A binder for this site on a cyclophilin-like domain-containing protein from Eubacteriales had to cover a chemically mixed surface. Aromatic rings, which pay to be buried, lay among acidic side chains and backbone groups that need polar partners once water is displaced. All structures and outcomes described here came from modelling, and none was measured in the laboratory.

Target sequence: MGTKIQLHFGDTVISATLNDSTAAKEFLKRLPCTIHASRYDFDICGVLEKPLPRIKEEMVTGWHNGDISFDGTYFTIIFGHEEESASYGQYANLGAVDCPMSQMEELHGSYDILIELA

Starting minibinder, 83 residues: MGNFNIPIVLLPDDVYRIAEVVERDGEPKVRAEYYRETEDGELVQLPIVVEEKPPSLTQEGVDQAHRLAFREGKKLLVKLEQQ

Predicted structure:
């Protein structure tokens, strides 16, 4: 159904599944890639210098925990506060990580995330 | 006030977010302002300003403040659009 990818946070490898949105298809064409990102309260977020395409009909209000999302210049994996997420407006949803949120919670500091097809 | 790289952020509906480091009462702040581009190509400032104190005057600290201000700014944009 979706496309399986792997994200390498140093020695930690986290599996994810990209959906078939326009943004996800464009992101897939860029793999393998490296994104410099840092841990915040409830997401891992970094700048994606070449923005992903924004398709109005594909934008999603908020997120579910584990979603891989893009807005503005920020690539973000958001793993908390989904019940309040609508207050943050819309994102291009690329897919989601396949791991439990407890594994995302263990990531701290900054990473050069290598992202590749699984 | 140092030379920091703060990218302009393009958002839906022709909204541009522009930020810089400013000094407020002797303290550094990352100040983000929001604009909408009109059909004539002019930028009209929206009533949204967010300031965050960087934890340090380094590129890393400024980046942190910038990203925190972005998340808060998204909430303010949602409130503005609910007018």
């Amino acid at each position: 159904m979706g496309t399986k990818i792997q994200l390498h946070f140093g020695d930690t490898v986290i599996s994810a599944t990209l959906n078939d949105s326009t943004a996800a298809k464009e992101f897939l064409k860029r793999l393998p890639c490296t994104i410099h990102a840092s841990r915040y309260d409830f997401d891992i977020c970094g700048v994606l210098e070449k923005p992903l395409p924004r398709i109005k009909e594909e934008m999603v209000t908020g997120w579910h925990n584990g979603d891989i999302s893009f807005d503005g210049t920020y690539f973000t994996i958001i793993f908390g506060h989904e019940e309040e997420s609508a207050s943050y407006g819309q994102y291009a949803n690329l897919g989601a990580v396949d791991c439990p949120m407890s594994q995302m919670e263990e990531l701290h500091g900054s990473y050069d995330i290598l992202i590749e097809l699984a | 006030m140092g030379n920091f790289n703060i990218p302009i952020v393009l958002l839906p509906d022709d909204v541009y977010r522009i930020a810089e480091v400013v000094e407020r009462d002797g303290e550094p702040k990352v100040r983000a302002e929001y604009y909408r581009e009109t059909e004539d190509g002019e930028l009209v400032q929206l009533p949204i300003v967010v300031e965050e104190k960087p934890p340090s005057l380094t590129q890393e600290g400024v980046d942190q403040a910038h990203r925190l201000a972005f998340r808060e700014g998204k909430k303010l944009l949602v409130k503005l659009e609910q007018q």

The starting binder engaged the site mainly through its first helix. Q64, R67 and L68 lay against target Y40, while H66, R67 and F70 met target Y74. Further along, R71, K74 and K75 gathered around target Y88, and K74 also formed a salt bridge with target D71. On the binder's first strand, V9 touched target G72 and T73, and P12 touched target R54. Each mutant was made from, and compared with, the best design so far, called the incumbent.

## Mutant 1: L10->P

L10->P, in the binder's first strand, was predicted to weaken binding. The leucine had only grazed target G72, and the proline only grazed target T73, but binder K74 lost its salt bridge to target D71 and its packing against target Y91. Proline restricts the backbone and lacks an amide hydrogen, so it may have disturbed the strand and, indirectly, the helix. The starting design remained the incumbent.

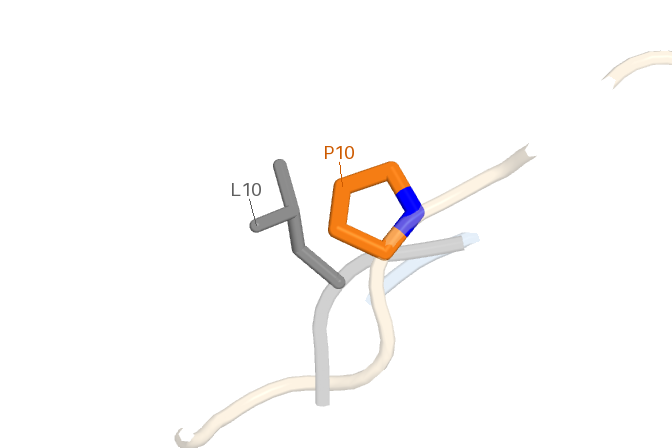
L10->P in close-up, with the old side chain gray and the new one orange; target residues, blue in these close-ups, are too distant to appear here. These views use one predicted model apiece and draw its polar contacts as dashes; a bond that most other predictions lack is treated as absent in the text.

## Mutant 2: L11->E

With L11->E in the same strand, predicted affinity decreased. The glutamate replaced a marginal contact with target G72 by a salt bridge to target R54, and backbone hydrogen bonds appeared from binder L10 to target R54 and from binder R67 to target Y74. However, binder K74 again lost its bridge to target D71. The new ion pair apparently did not repay that loss, and the mutation was dropped.

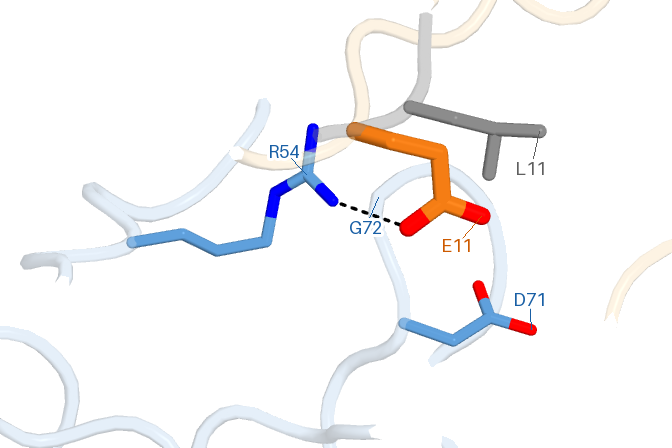
L11->E with target R54, D71 and G72.

## Mutant 3: R67->E and K74->D

The helix mutations R67->E and K74->D gave a far poorer predicted binder, for which no reliable pose emerged. R67 had packed on target Y40 and Y74. K74 had paired with target D71, hydrogen-bonded to the backbone of target Y88 and Q90, and packed on target Y88 and Y91. An aspartate there would plausibly repel target D71, although the two charge reversals could not be assessed separately.

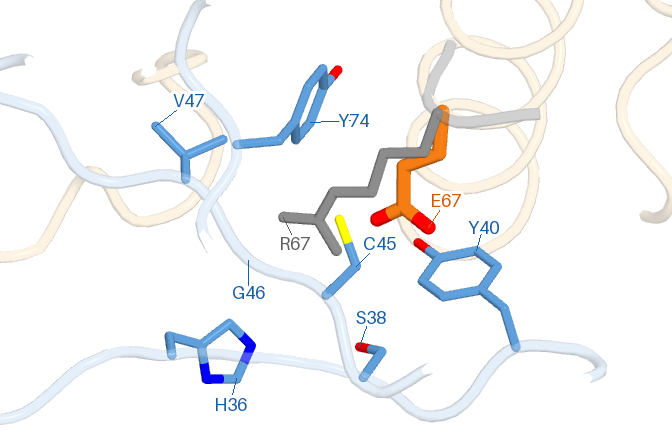
R67->E, laid onto the earlier design's pose, with target Y40, C45, Y74 and their neighbours.

## Mutant 4: K74->V and K75->W

Predicted binding was much weaker with K74->V and K75->W, and the binder's placement became uncertain. Both lysines had rested against target Y88. Valine cannot supply the salt bridge or side-chain hydrogen bonds of K74, and tryptophan may have been too bulky at 75. Neither was kept.

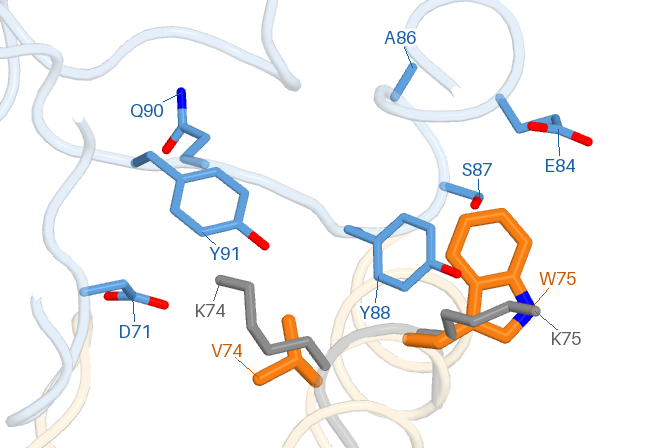
K74->V and K75->W, laid onto the earlier design's pose, near target D71, S87, Y88, Q90 and Y91.

## Mutant 5: K75->M

K75->M alone made a poorer predicted binder. Whereas the lysine had packed on target Y88, methionine merely brushed S87 and Y88. Binder K74 also lost its salt bridge and its packing on Y88, and binder V9 left target G72. A neutral chain of similar length thus seemed unable to hold this end of the helix in the same way.

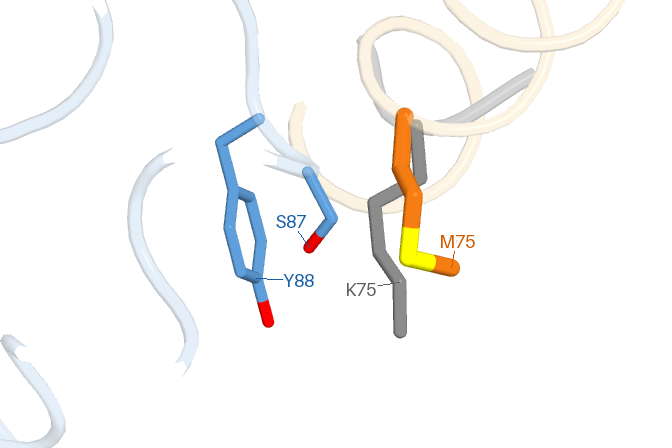
K75->M beside target S87 and Y88.

## Mutant 6: K74->R

Predicted affinity decreased with K74->R. Arginine reproduced the lysine's contacts with target D71, Y88, Q90 and Y91, and the losses lay elsewhere: binder V9 with target G72, binder P12 with target R54, and binder R67 with target Y74. The larger charged group may have fitted only by shifting the rest of the binder. Lysine was retained.

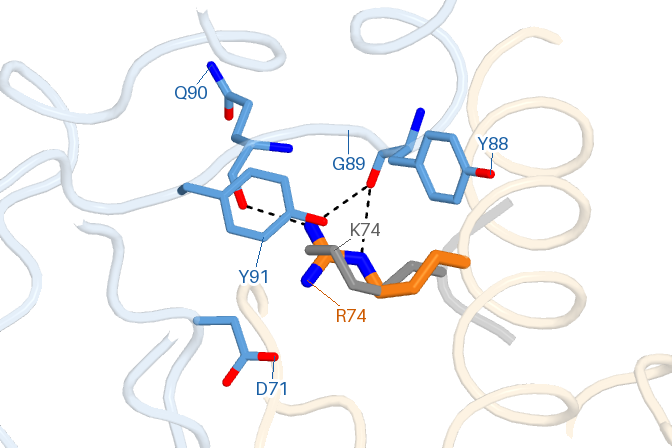
K74->R among target D71, Y88, G89, Q90 and Y91.

## Mutant 7: P12->W and K74->Y

Combining P12->W in the strand with K74->Y in the helix was predicted to weaken binding severely, and left no trustworthy model of the complex. Large aromatics replaced both the compact proline beside target R54 and the cation paired with target D71. Crowding or loss of charge could have been responsible.

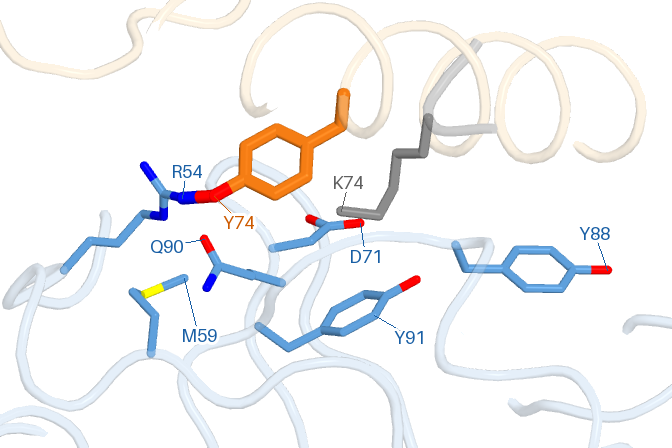
K74->Y with target R54, M59, D71, Y88, Q90 and Y91.

## Mutant 8: R71->K and K74->R

The exchange of helix cations, R71->K with K74->R, lowered predicted affinity. Binder R71 had packed on target F42 and Y88, where its flat guanidinium group could suit the rings. Although net charge was unchanged, the mutant could not be placed with confidence. K74->R alone had kept a defined pose, which suggested that R71->K added a disturbance of its own.

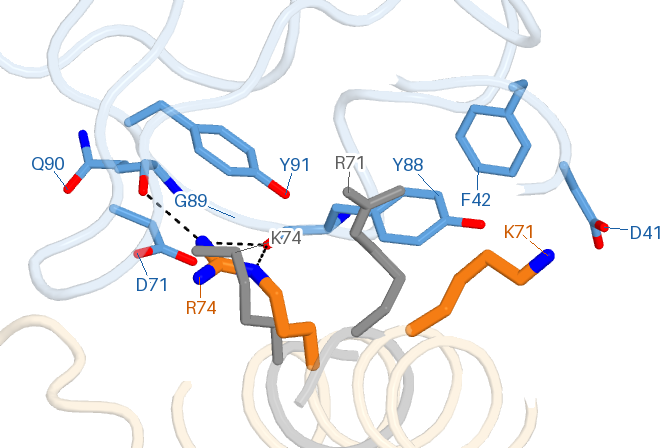
R71->K and K74->R near target D41, F42, D71, Y88 and Y91.

## Mutant 9: R71->Q

R71->Q was likewise a poorer predicted binder, with an unresolved pose. Glutamine is shorter than arginine and uncharged, so it was probably a worse match for target F42 and Y88 and the acidic residues nearby. Together with the lysine variant, this pointed to a preference for arginine's shape as well as its charge.

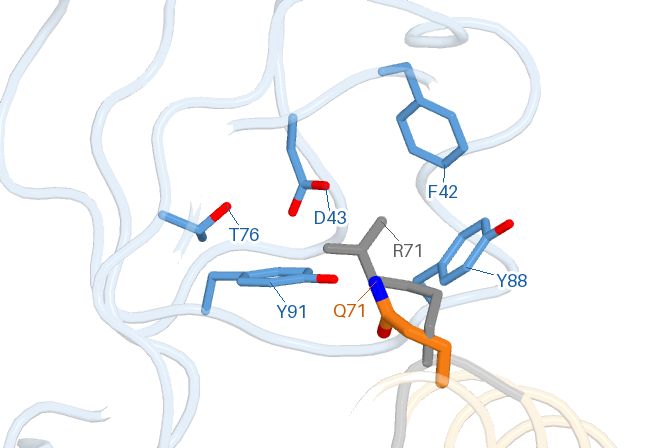
R71->Q with target F42, D43, T76, Y88 and Y91.

## Mutant 10: D13->T and F70->V

Predicted binding was weaker after D13->T and F70->V, and no dependable arrangement was found. Binder D13, in a loop, had made no persistent target contact, whereas F70 had packed from the helix against target D71 and Y74. Loss of the ring was the likelier cause, but an effect of the loop mutation was not excluded.

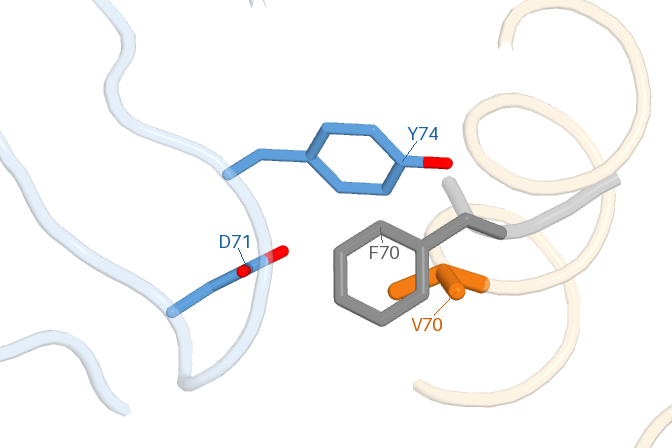
F70->V beside target D71 and Y74.

## Mutant 11: R67->Q and K74->M

With R67->Q and K74->M, predicted affinity decreased sharply and the binding mode was again undefined. Glutamine offered less surface to target Y40 and Y74. Methionine resembled lysine's hydrocarbon stem but lacked the ammonium group that had engaged target D71 and the nearby backbone. Either change could have contributed.

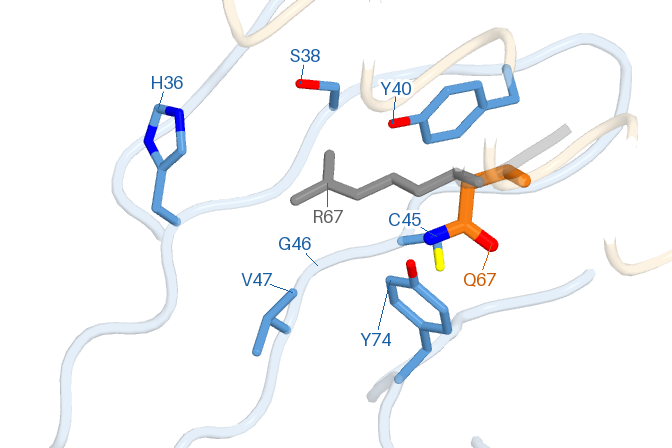
R67->Q with target Y40, C45, Y74 and surrounding residues.

## Mutant 12: F70->I

F70->I was predicted to weaken binding. Isoleucine still packed on target Y74 but no longer on target D71. Binder K74 lost its salt bridge and its hydrogen bond to the target Y88 backbone, and binder P12 parted from target R54. As with valine, a branched aliphatic group appeared to be an inadequate substitute for the broad phenyl ring.

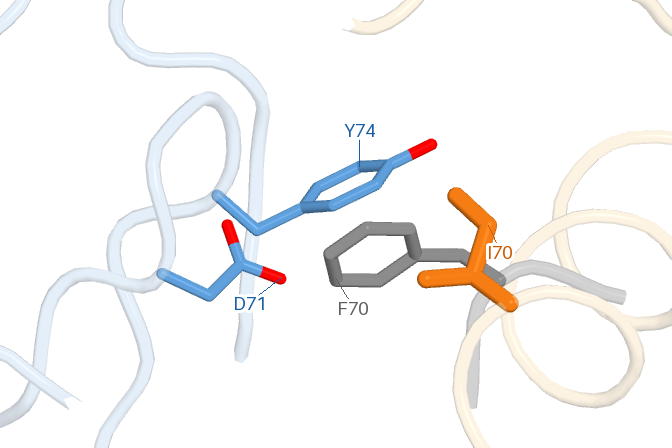
F70->I beside target D71 and Y74.

## Mutant 13: R67->L and K74->R

R67->L with K74->R produced a poorer predicted binder. Leucine kept the packing on target Y40 and Y74 and extended it to target C45, while binder P7 gained contact with target T73. Binder R74 retained the backbone hydrogen bonds and ring contacts but formed no salt bridge, and binder V9 and P12 lost their contacts with target G72 and R54. Because K74->R was unfavorable alone, leucine's own effect remained unclear. The starting design was still the incumbent.

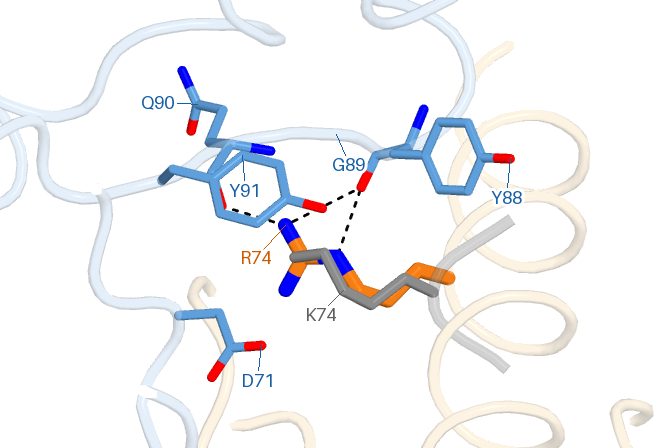
K74->R with target D71, Y88, G89, Q90 and Y91.

## Mutant 14: H66->R and R67->Y

The adjacent helix mutations H66->R and R67->Y gave a far better predicted binder. Binder Y67 packed on target Y40, D43, C45 and Y74 and hydrogen-bonded to D43, whereas R66 traded the histidine's hydrogen bond to target Y74 for a glancing contact. Binder Q64 gained a hydrogen bond to target S38, and binder V78 met target S87, although the V9 contact with target G72 and the F70 contact with target D71 lapsed.

A ring tipped with a hydroxyl suits a patch of aromatics bordered by a carboxylate, so Y67 was the more plausible source of the gain, but neither mutation was tested alone. This mutant became the incumbent.

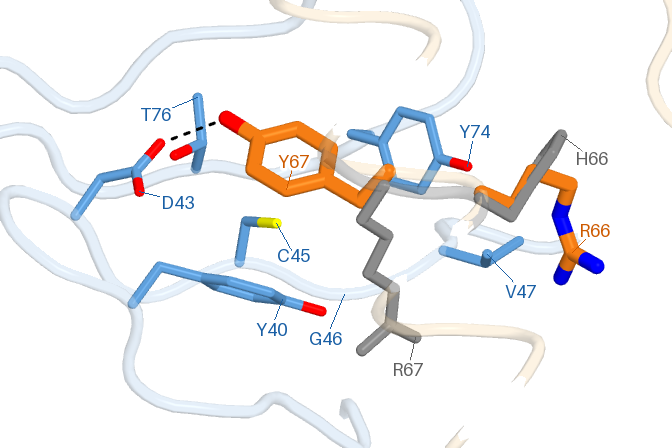
H66->R and R67->Y with target Y40, D43, C45, Y74 and neighbouring residues.

## Mutant 15: I6->L and V9->N

Predicted affinity increased with I6->L in a binder loop and V9->N in the first strand. Position 6 made no lasting target contact either way, and N9 kept the backbone hydrogen bond to target R54 that V9 had made in the incumbent. Elsewhere, binder L11 came to pack on target M59, and binder R17 hydrogen-bonded to target T73. The mutated side chains' own contacts did not explain the gain. Both mutations were carried forward.

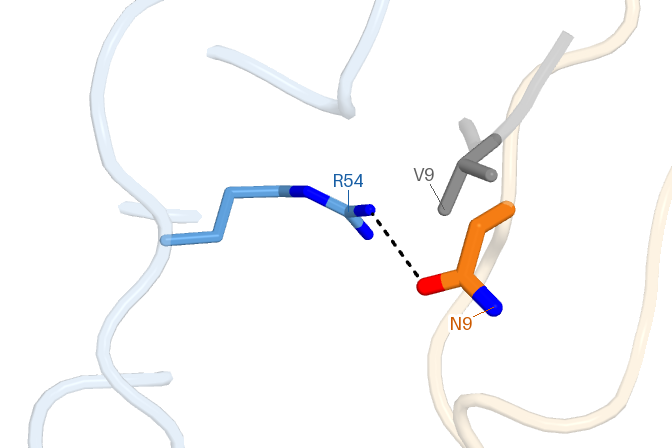
V9->N beside target R54.

## Mutant 16: P12->A

P12->A was predicted to strengthen binding. The proline had no stable target contact in the incumbent, and alanine only skimmed target R54. Binder K74, however, packed on target D71 and re-formed its salt bridge, and binder N9 hydrogen-bonded to target T73. In exchange, binder I8, N9 and L11 gave up contacts with target G72, R54 and M59, respectively. Removing the proline's constraint may have let the strand and helix settle differently. The mutation was kept.

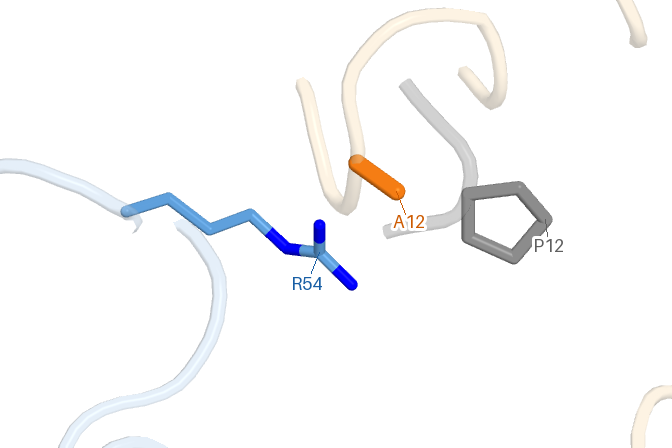
P12->A beside target R54, with the old binder laid onto the new pose.

## The final design

The best design overall carried I6->L, V9->N, P12->A, H66->R and R67->Y. Its interface was modelled with confidence, and its predicted binding was far stronger than that of the starting design.

Final sequence: MGNFNLPINLLADDVYRIAEVVERDGEPKVRAEYYRETEDGELVQLPIVVEEKPPSLTQEGVDQARYLAFREGKKLLVKLEQQ

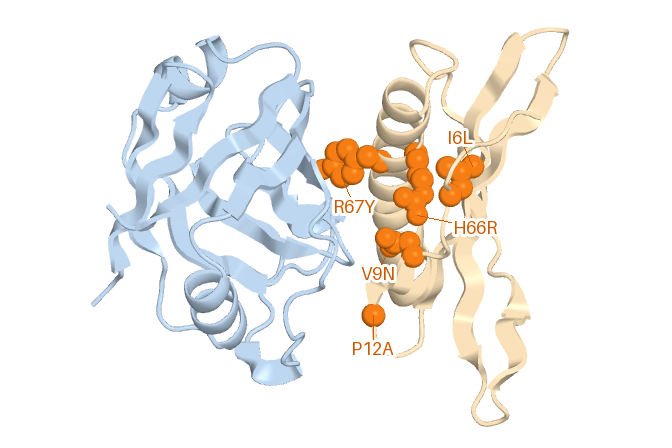
The final complex, with the target pale blue, the binder pale orange and the side chains that differ from the start as orange spheres.

## What the predictions favored

The predictions favored a helix whose positions 67, 70, 71, 74 and 75 matched the target's rings while satisfying its acidic groups. Tyrosine at 67, introduced together with R66, covered target Y40, C45 and Y74 and hydrogen-bonded to D43. Phenylalanine was preferred at 70, against target Y74. Arginine at 71 packed on target F42 and Y88 and, in the final model, formed salt bridges with D41 and D43. Lysine suited 74, where it engaged target D71 and the Y88 and Q90 backbone, and also 75, against target S87 and Y88.

Binder L68 and Q64 added packing on target Y40, while Q64 hydrogen-bonded to target S38 and binder E60 to target H36 and S110. The strand played a smaller direct part, with N9 bonded to target T73 and alanine preferred to proline at 12.

The predictions argued against proline at 10, glutamate at 11, branched aliphatics at 70, and replacement of R71, K74 or K75, even by similar residues. Every mutant lacking a positive charge at 74 was a far poorer predicted binder, though each also carried another mutation.